Fitting a minibinder to a putative pterin dehydratase

The starting design was an 81-residue minibinder whose three helices sat against a largely helical patch of its target, a putative pterin-4-alpha-carbinolamine dehydratase from Hyphomicrobiales. All structures and binding changes described here were predicted by computation, and none was confirmed by measurement.

Target sequence: MFRGIFRTYGSPGKRVNLKPSPGSIESQFVKETNMSERLSREARSAAVNELSGWSEVAGREAIARTFTFRDFNEAFGFMARVALVAEKSDHHPEWRNVYRTVEVVLATHDAGGVTERDIKLAEAMNAIARQFGVI

Starting binder sequence: SSEAAAESAAELAESLREIIEDLGFTNPGELKRILERLADNYPRNADADDDDGDDDDADEEYEEAFEAFLAMYSRIIEELS

Folding the sequences together gives this model.
Amino acid sequence: MFRGIFRTYGSPGKRVNLKPSPGSIESQFVKETNMSERLSREARSAAVNELSGWSEVAGREAIARTFTFRDFNEAFGFMARVALVAEKSDHHPEWRNVYRTVEVVLATHDAGGVTERDIKLAEAMNAIARQFGVI
Amino acid sequence: SSEAAAESAAELAESLREIIEDLGFTNPGELKRILERLADNYPRNADADDDDGDDDDADEEYEEAFEAFLAMYSRIIEELS
């Protein structure tokens, strides 16, 4: 999963450095290598449309999802795993835990909106949540 | 049931080990520091400064579960070191 997000389409020579993503998704060619660049409205809408459970925040360039787990142990386990991903990618969510619920907002402050880093962290959160049976 | 909860904890511990390996963490001190930072700054409730002294039974249950989880994760990190 995580390796596919390093791959961008449209740069044939670029792939000699990394294993190509087998994801068959070539629609990301318009993205340059700077993952901290603010996504256009169209790119953001398209990305969010493929992110189960995520939506755009009204009145703010951000995306959000609330995860609900069976109990606190699962909610904490989710957050601990996400914290490891966030540290490795140096990109951290705005979030809080209320018992078994984790409310998440993702945005890139320096970019003034949503970037690829937000989309990739959202994908990671969804993947981790699936390990707890949360789709 | 308490048996179902114990099995869930074991499954979560194993999946944590997989994530650590997939992300390529190789420094156990870094992993421990990340977990400690999460614990120290755990984002409970939007009113984080609401400590007017009415910490009740709910806070104790929360702290007990939190400590048990920290112990489990610390053990996994030690196994990977």

On the binder's first helix, L12 lay against target F132, L16 and I19 against target R81, and L23 against target L84 and V85. F25 in the next loop and I34 on the second helix also gathered around target L84, while R37 formed a salt bridge with target E87. L38, Y42, Y62, A65 and F66 covered the region around the target's F72 and F76. Throughout, residues belong to the binder unless identified as the target's. A script chose each set of substitutions and applied it to the current lead, the best design up to that point.

With N45->D, D57->E and Y73->L in place, predicted binding fell. None of the original residues, N45 in a loop and the others on the third helix, had a steady hold on the target. The variant could not be placed reliably, so the contacts left this loss unexplained.

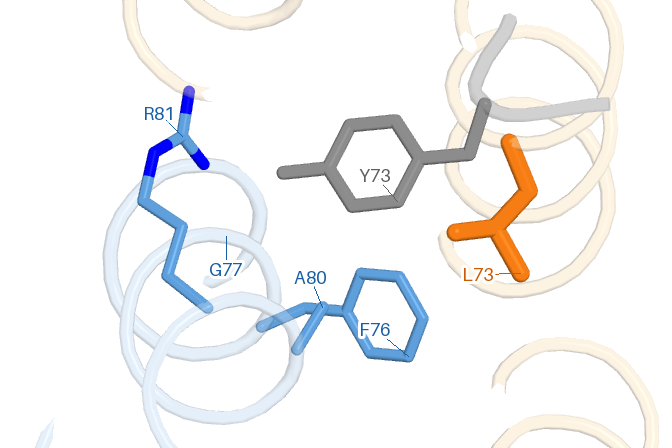
Y73->L is overlaid on the earlier pose near target F76, G77, A80 and R81, with the old side chain gray, the new one orange and target residues blue. Only one of the repeated predictions is pictured each time, with dashes for its possible hydrogen bonds; the discussion ignores those that don't recur across predictions.

Predicted binding by the L16->I, I34->A and A46->V variant trailed that of the starting design. L16 had rested on target R81 and I34 on target A83, L84 and E87, while A46 had no regular partner. No dependable pose emerged, but alanine's short reach may have left the patch under position 34 poorly covered.

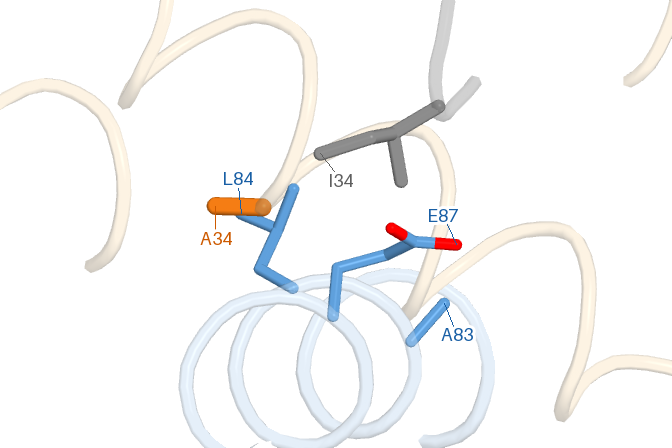
I34->A is overlaid on the earlier pose beside target A83, L84 and E87.

For S8->D, L23->R and F25->L, the prediction was a setback. S8 had only grazed target R70, whereas L23 and F25 together had covered target L84, V85 and K88. The new arrangement was uncertain, though a charged arginine would plausibly be unwelcome on hydrophobic side chains next to a lysine.

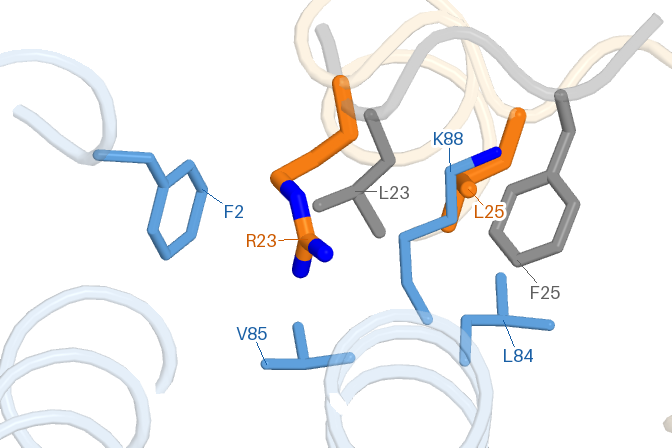
L23->R and F25->L are overlaid on the earlier pose near target L84, V85 and K88.

Once F66->V and F69->Y were introduced, the design became a far tighter predicted binder. On the third helix, the smaller V66 still touched target F76, and Y69 settled onto target F76 and G77, which F69 had only brushed. The binder shifted, bringing L38 against target M79 and letting Y73 hydrogen-bond to the backbone of target A80. Trimming one ring may have let the helix seat better, outweighing I19's departure from target I128 and E30's approach to the like-charged target E87. This design became the current lead.

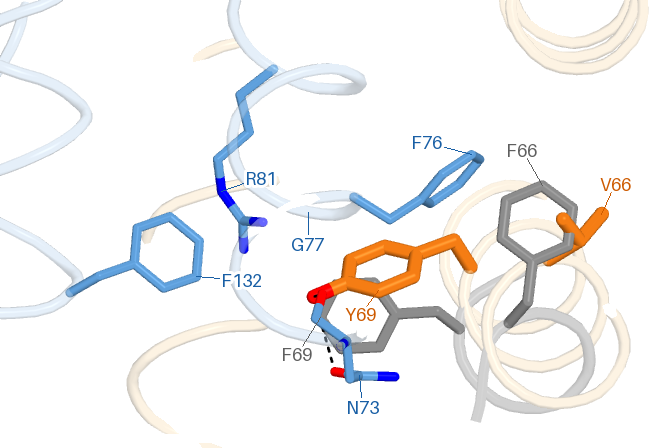
F69->Y and F66->V appear near target F76, G77 and R81, with the old binder overlaid on the new pose.

With L12->E and R37->F in place, computed binding fell sharply. In a shifted pose, E12 kept the backbone hydrogen bond to target R81 but lost leucine's contact with target Q131 and F132. P43 gained contact with target R96. Position 37 had no steady partner in the lead or the variant, so the lost nonpolar packing at 12 seemed the likelier cause.

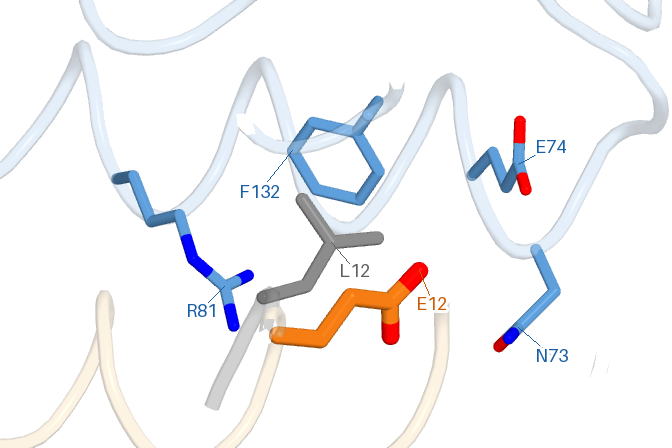
L12->E appears near target E74, R81 and F132, with the old binder overlaid on the new pose.

Modelled binding by the L31->T, I34->F and Y69->D variant lagged far behind that of the current lead. L31 had skimmed target L84, I34 had fitted against target A83, L84 and E87, and Y69 had covered target F76 and G77. Without a reliable pose, crowding at 34 and trading a ring for a charge at 69 both remained plausible explanations.

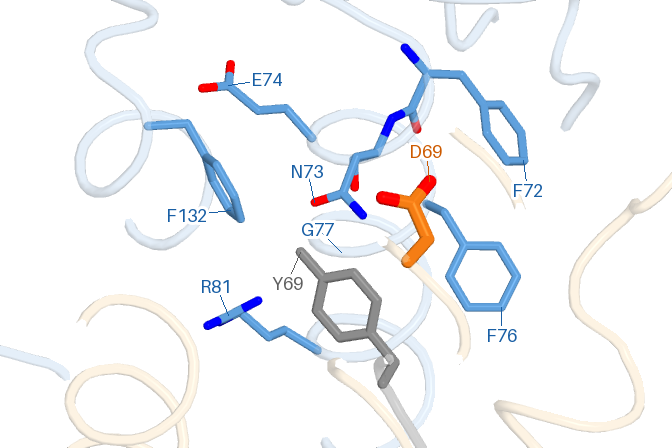
Y69->D is overlaid on the earlier pose near target F76, G77 and R81.

A4->M with Y62->Q amounted to a predicted setback. Position 4 made no lasting contact either way, but glutamine at 62 gave up the tyrosine's contact with target F72. E61 also left that ring and Y73 let go of target A80 and L84, although Y42 gained target F76. This suggested that an aromatic side chain at 62 helped seat the third helix.

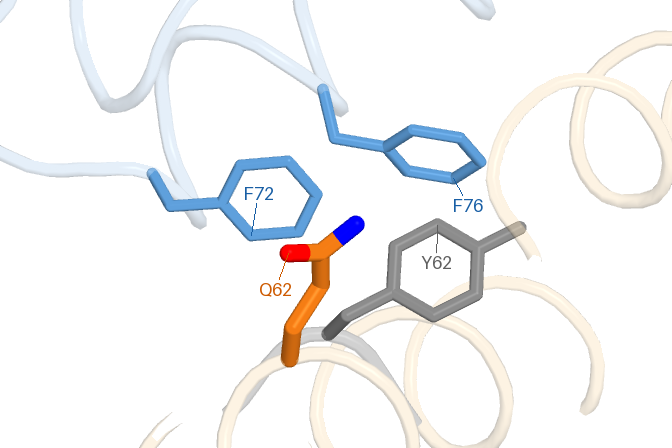
Y62->Q is shown beside target F72 and F76.

Once L23->W and Y42->T were introduced, the binder was predicted to be much weaker. L23 had nestled among target F6, L84, V85 and K88, and the loop residue Y42 had lain on target F72 and N97. The variant's placement was unresolved. Tryptophan may have been too bulky for the first site, or threonine too short for the second.

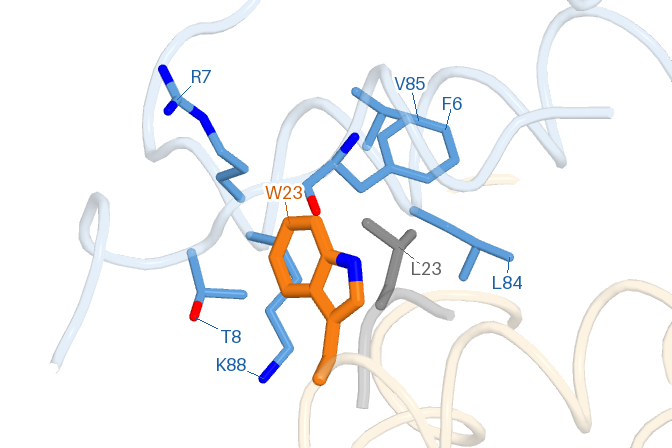
L23->W is overlaid on the earlier pose among target F6, L84, V85 and K88.

With I19->F, L23->F and I34->V in place, expected binding dropped steeply. All three original side chains had touched target L84, and the variant found no convincing pose. Since every replacement was still hydrophobic, the loss suggested that shape mattered here as well as greasiness.

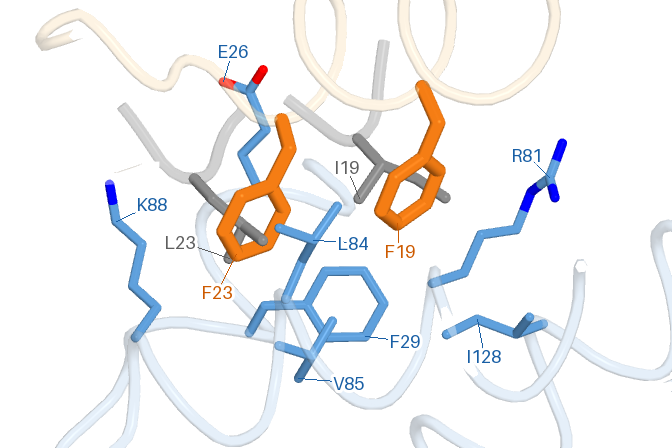
L23->F and I19->F are shown with target R81, L84, V85 and I128.

Predicted binding by the E18->D, D22->Q and L31->I variant fell far short of the current lead's. Position 18 still lacked a steady partner and 31 still just grazed target L84, but Q22 lost the aspartate's contact with target F6. The binder moved, pulling E61 off target F72 and Y73 off target A80 and L84. New contacts from S15 to target R81 and V66 to target F72 apparently did not compensate.

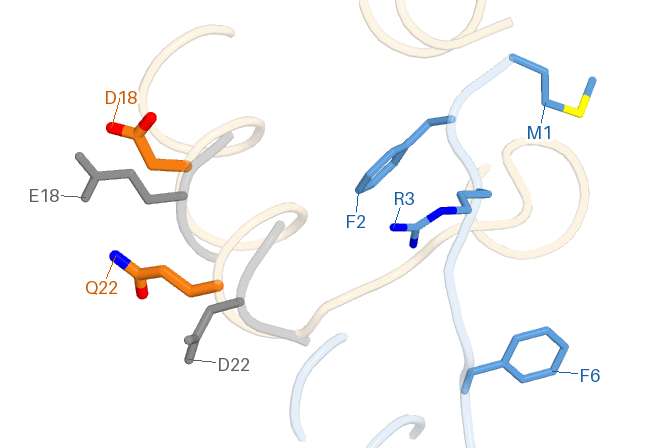
D22->Q and E18->D are shown near target F2, R3 and F6.

The computed verdict on S15->E, D22->E and Y62->Q was a setback. Position 15 traded a hydrogen bond with target Q131 for a salt bridge with target R81, position 22 lost target F6, and Q62 stayed on target F72. As the pose shifted, L12 left target R81 and F132 for target F76 and G77, and L23 lost target K88. The salt bridge may have been worth less than the fit that was lost.

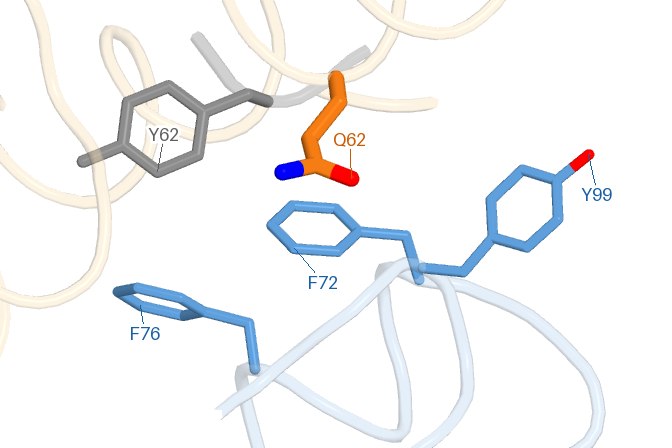
Y62->Q is shown with target F72, F76 and Y99.

Once L16->I, D22->Y and Y42->F were introduced, the design became a far weaker predicted binder. L16 had touched target R81, D22 target F6, and Y42 target F72 and N97. No trustworthy pose was available to separate the effects of altered branching at 16, added bulk at 22 and the missing hydroxyl at 42.

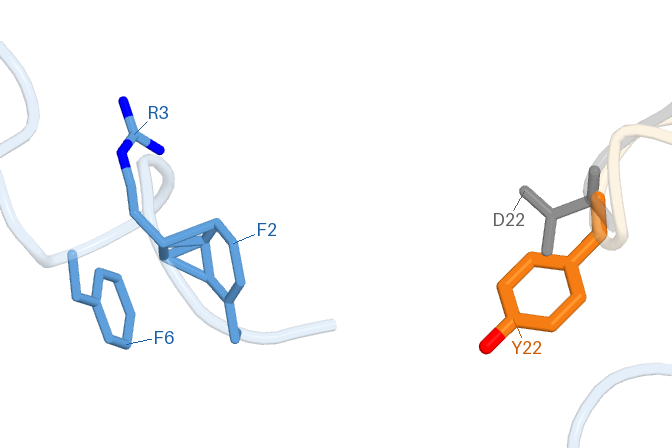
D22->Y is shown near target F2, R3 and F6.

With F25->L and N41->S in place, modelled binding plunged. F25 had lain across target L84 and K88, while N41 on the second helix had no stable contact. The variant's position was uncertain, but leucine may have been a poor stand-in for a broad ring that could cover both a leucine and the carbon stem of a lysine.

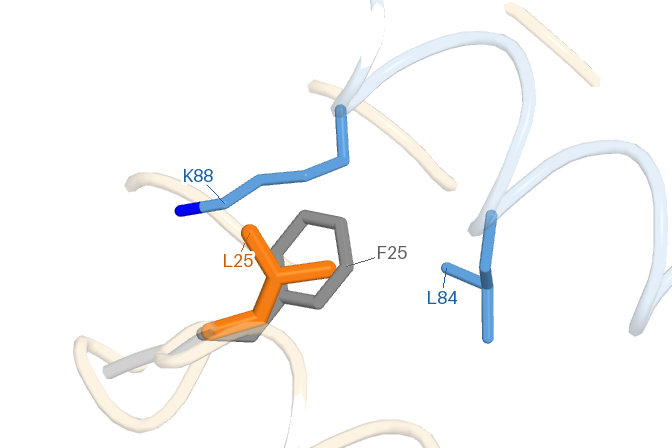
F25->L is shown beside target L84 and K88.

Binding by the D22->F, I34->T and Y42->F variant was predicted to trail the current lead's by a wide margin. The substitutions altered the partners of target F6, L84 and F72, respectively, and left no credible pose. One possible cost was putting a small, polar threonine where isoleucine had covered target A83 and L84.

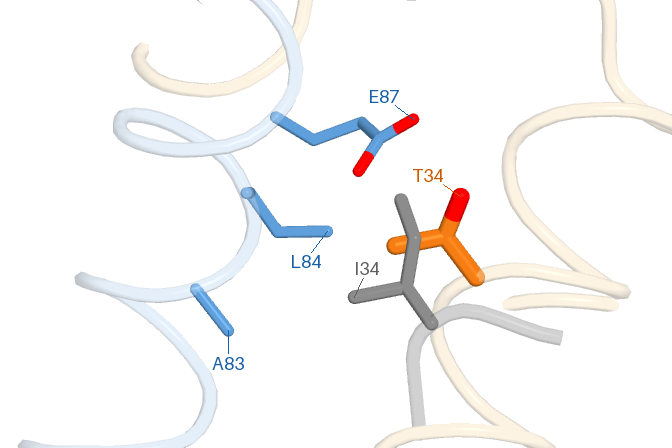
I34->T is overlaid on the earlier pose next to target A83, L84 and E87.

F25->L with G29->D came out as a large predicted setback. G29 had made no steady contact, and this variant also could not be placed with confidence. Leucine at 25 had now lost in three different combinations, which pointed to the value of the ring on target L84 and K88 without isolating it.

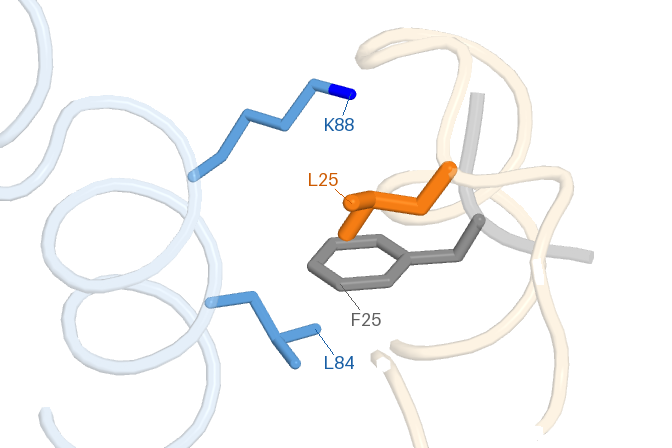
F25->L is drawn with target L84 and K88.

Once D22->N, L23->D and A65->R were introduced, the binder was expected to be far weaker. D22 and L23 had shared target F6, L23 had also covered target L84, V85 and K88, and A65 had sat against target F72. The new pose was unclear, but burying charges at 23 and 65 would probably have been costly, since they would have to shed water.

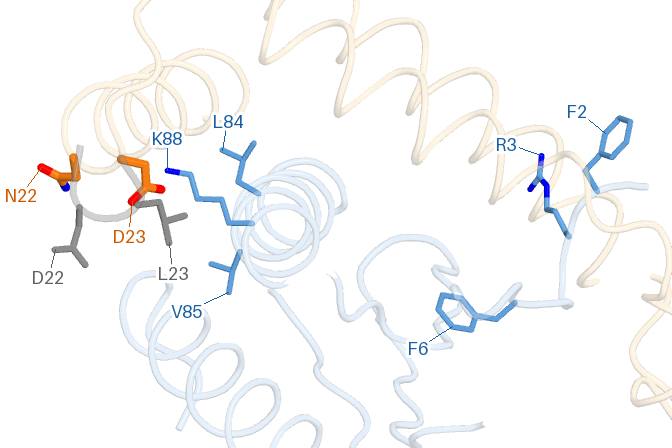
L23->D and D22->N are shown near target F6, L84, V85 and K88.

With I19->V, N45->D and Y62->F in place, predicted binding rose sharply. F62 reached target F76 as well as F72, and D45 came into light contact with target R96, N97 and V98, while the shorter V19 only brushed target R81, L84 and Q131. Y42 gained target F76, P43 gained target M79, and E30 no longer sat close to target E87, though L38 lost target F76 and A65 lost target F72. Better aromatic packing and an acid near an arginine may both have helped, but N45->D had also appeared in a losing design, and no single substitution could take the credit. This design became the current lead.

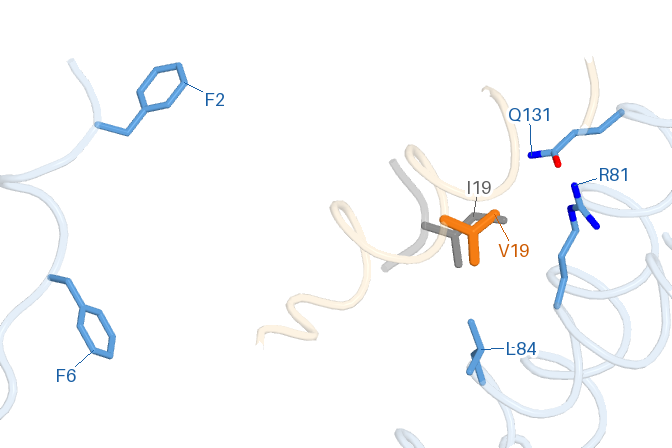
I19->V is shown near target R81, L84 and Q131.

Computed binding by the S8->E, V19->I and E30->Q variant surpassed that of the new lead. E8 formed a salt bridge with target R70, despite lying near the like-charged target E74. The restored I19 pressed against target R81, L84 and I128, while position 30 had no steady contact before or after. L12 regained target Q131 and Y73 regained target A80 and L84, although S15 lost a hydrogen bond to target R81. The charge pair and fuller packing probably contributed, and all three substitutions were carried forward.

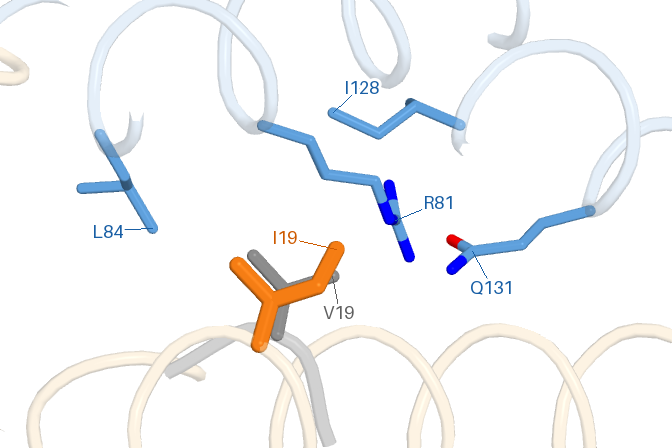
V19->I is shown among target R81, L84, I128 and Q131.

For L12->E and N41->S, the prediction was a large setback. E12 kept the backbone hydrogen bond to target R81 and still touched target F132, but lost target Q131. Position 41 swapped a glancing contact with target F6 for one with target W95. L38 gained target F76 and W95, while P43 lost target M79 and W95. As in the earlier design with E12, a charge may have been poorly suited to the site by target F132, though the loop's losses could also have mattered.

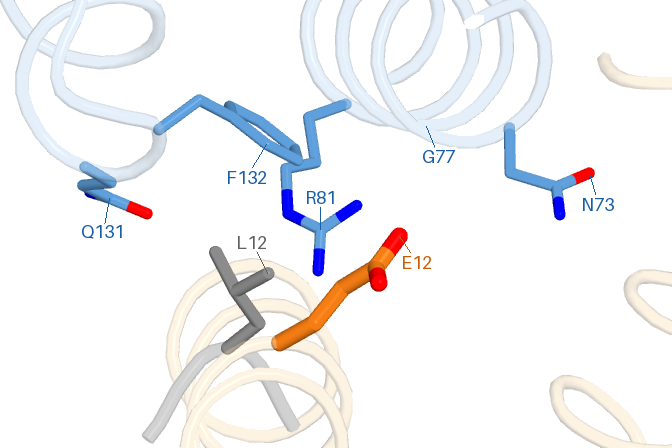
L12->E is shown near target R81, Q131 and F132.

The best design overall therefore carried S8->E, E30->Q, N45->D, Y62->F, F66->V and F69->Y, with position 19 back at its original isoleucine. It was predicted to bind far better than the start, and its interface was modelled with confidence.

Final binder sequence: SSEAAAEEAAELAESLREIIEDLGFTNPGQLKRILERLADNYPRDADADDDDGDDDDADEEFEEAVEAYLAMYSRIIEELS

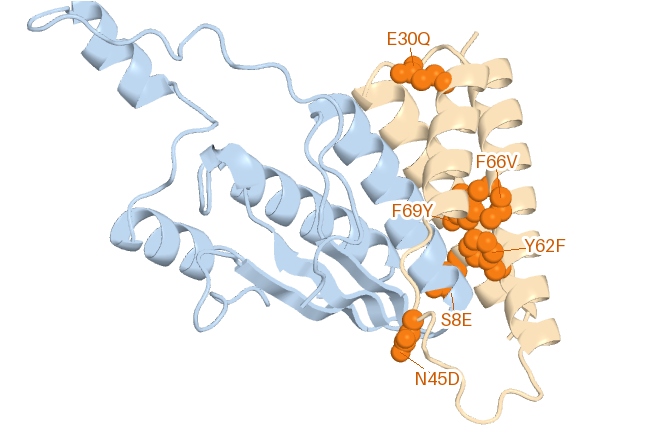
The final complex shows the target in pale blue and the binder in pale orange, with side chains that differ from the start as orange spheres.

Against this target, the predictions favored close coverage of two hydrophobic patches. Around target L84, that meant aliphatic I19, L23 and I34 with an aromatic F25. Around target F72 and F76, it meant rings at 42, 62 and 69 beside a compact V66. Leucine at 12 added nonpolar cover for target F132, and P43 fitted the loop against target M79 and W95.

The favored design also had complementary polar contacts: salt bridges from E8 to target R70, R37 to target E87 and D45 to target R96, and hydrogen bonds from S15 to target Q131, Y42 to target N97, Y69 to target R81 and Y73 to the backbone of target A80. Because substitutions always came in groups, each preference remained an inference. On balance, the predictions favored keeping D22 and Y42, and avoiding charges at 12, 23, 65 and 69, bulky rings at 19, 23 and 34, smaller side chains at 25 and 34, and glutamine at 62.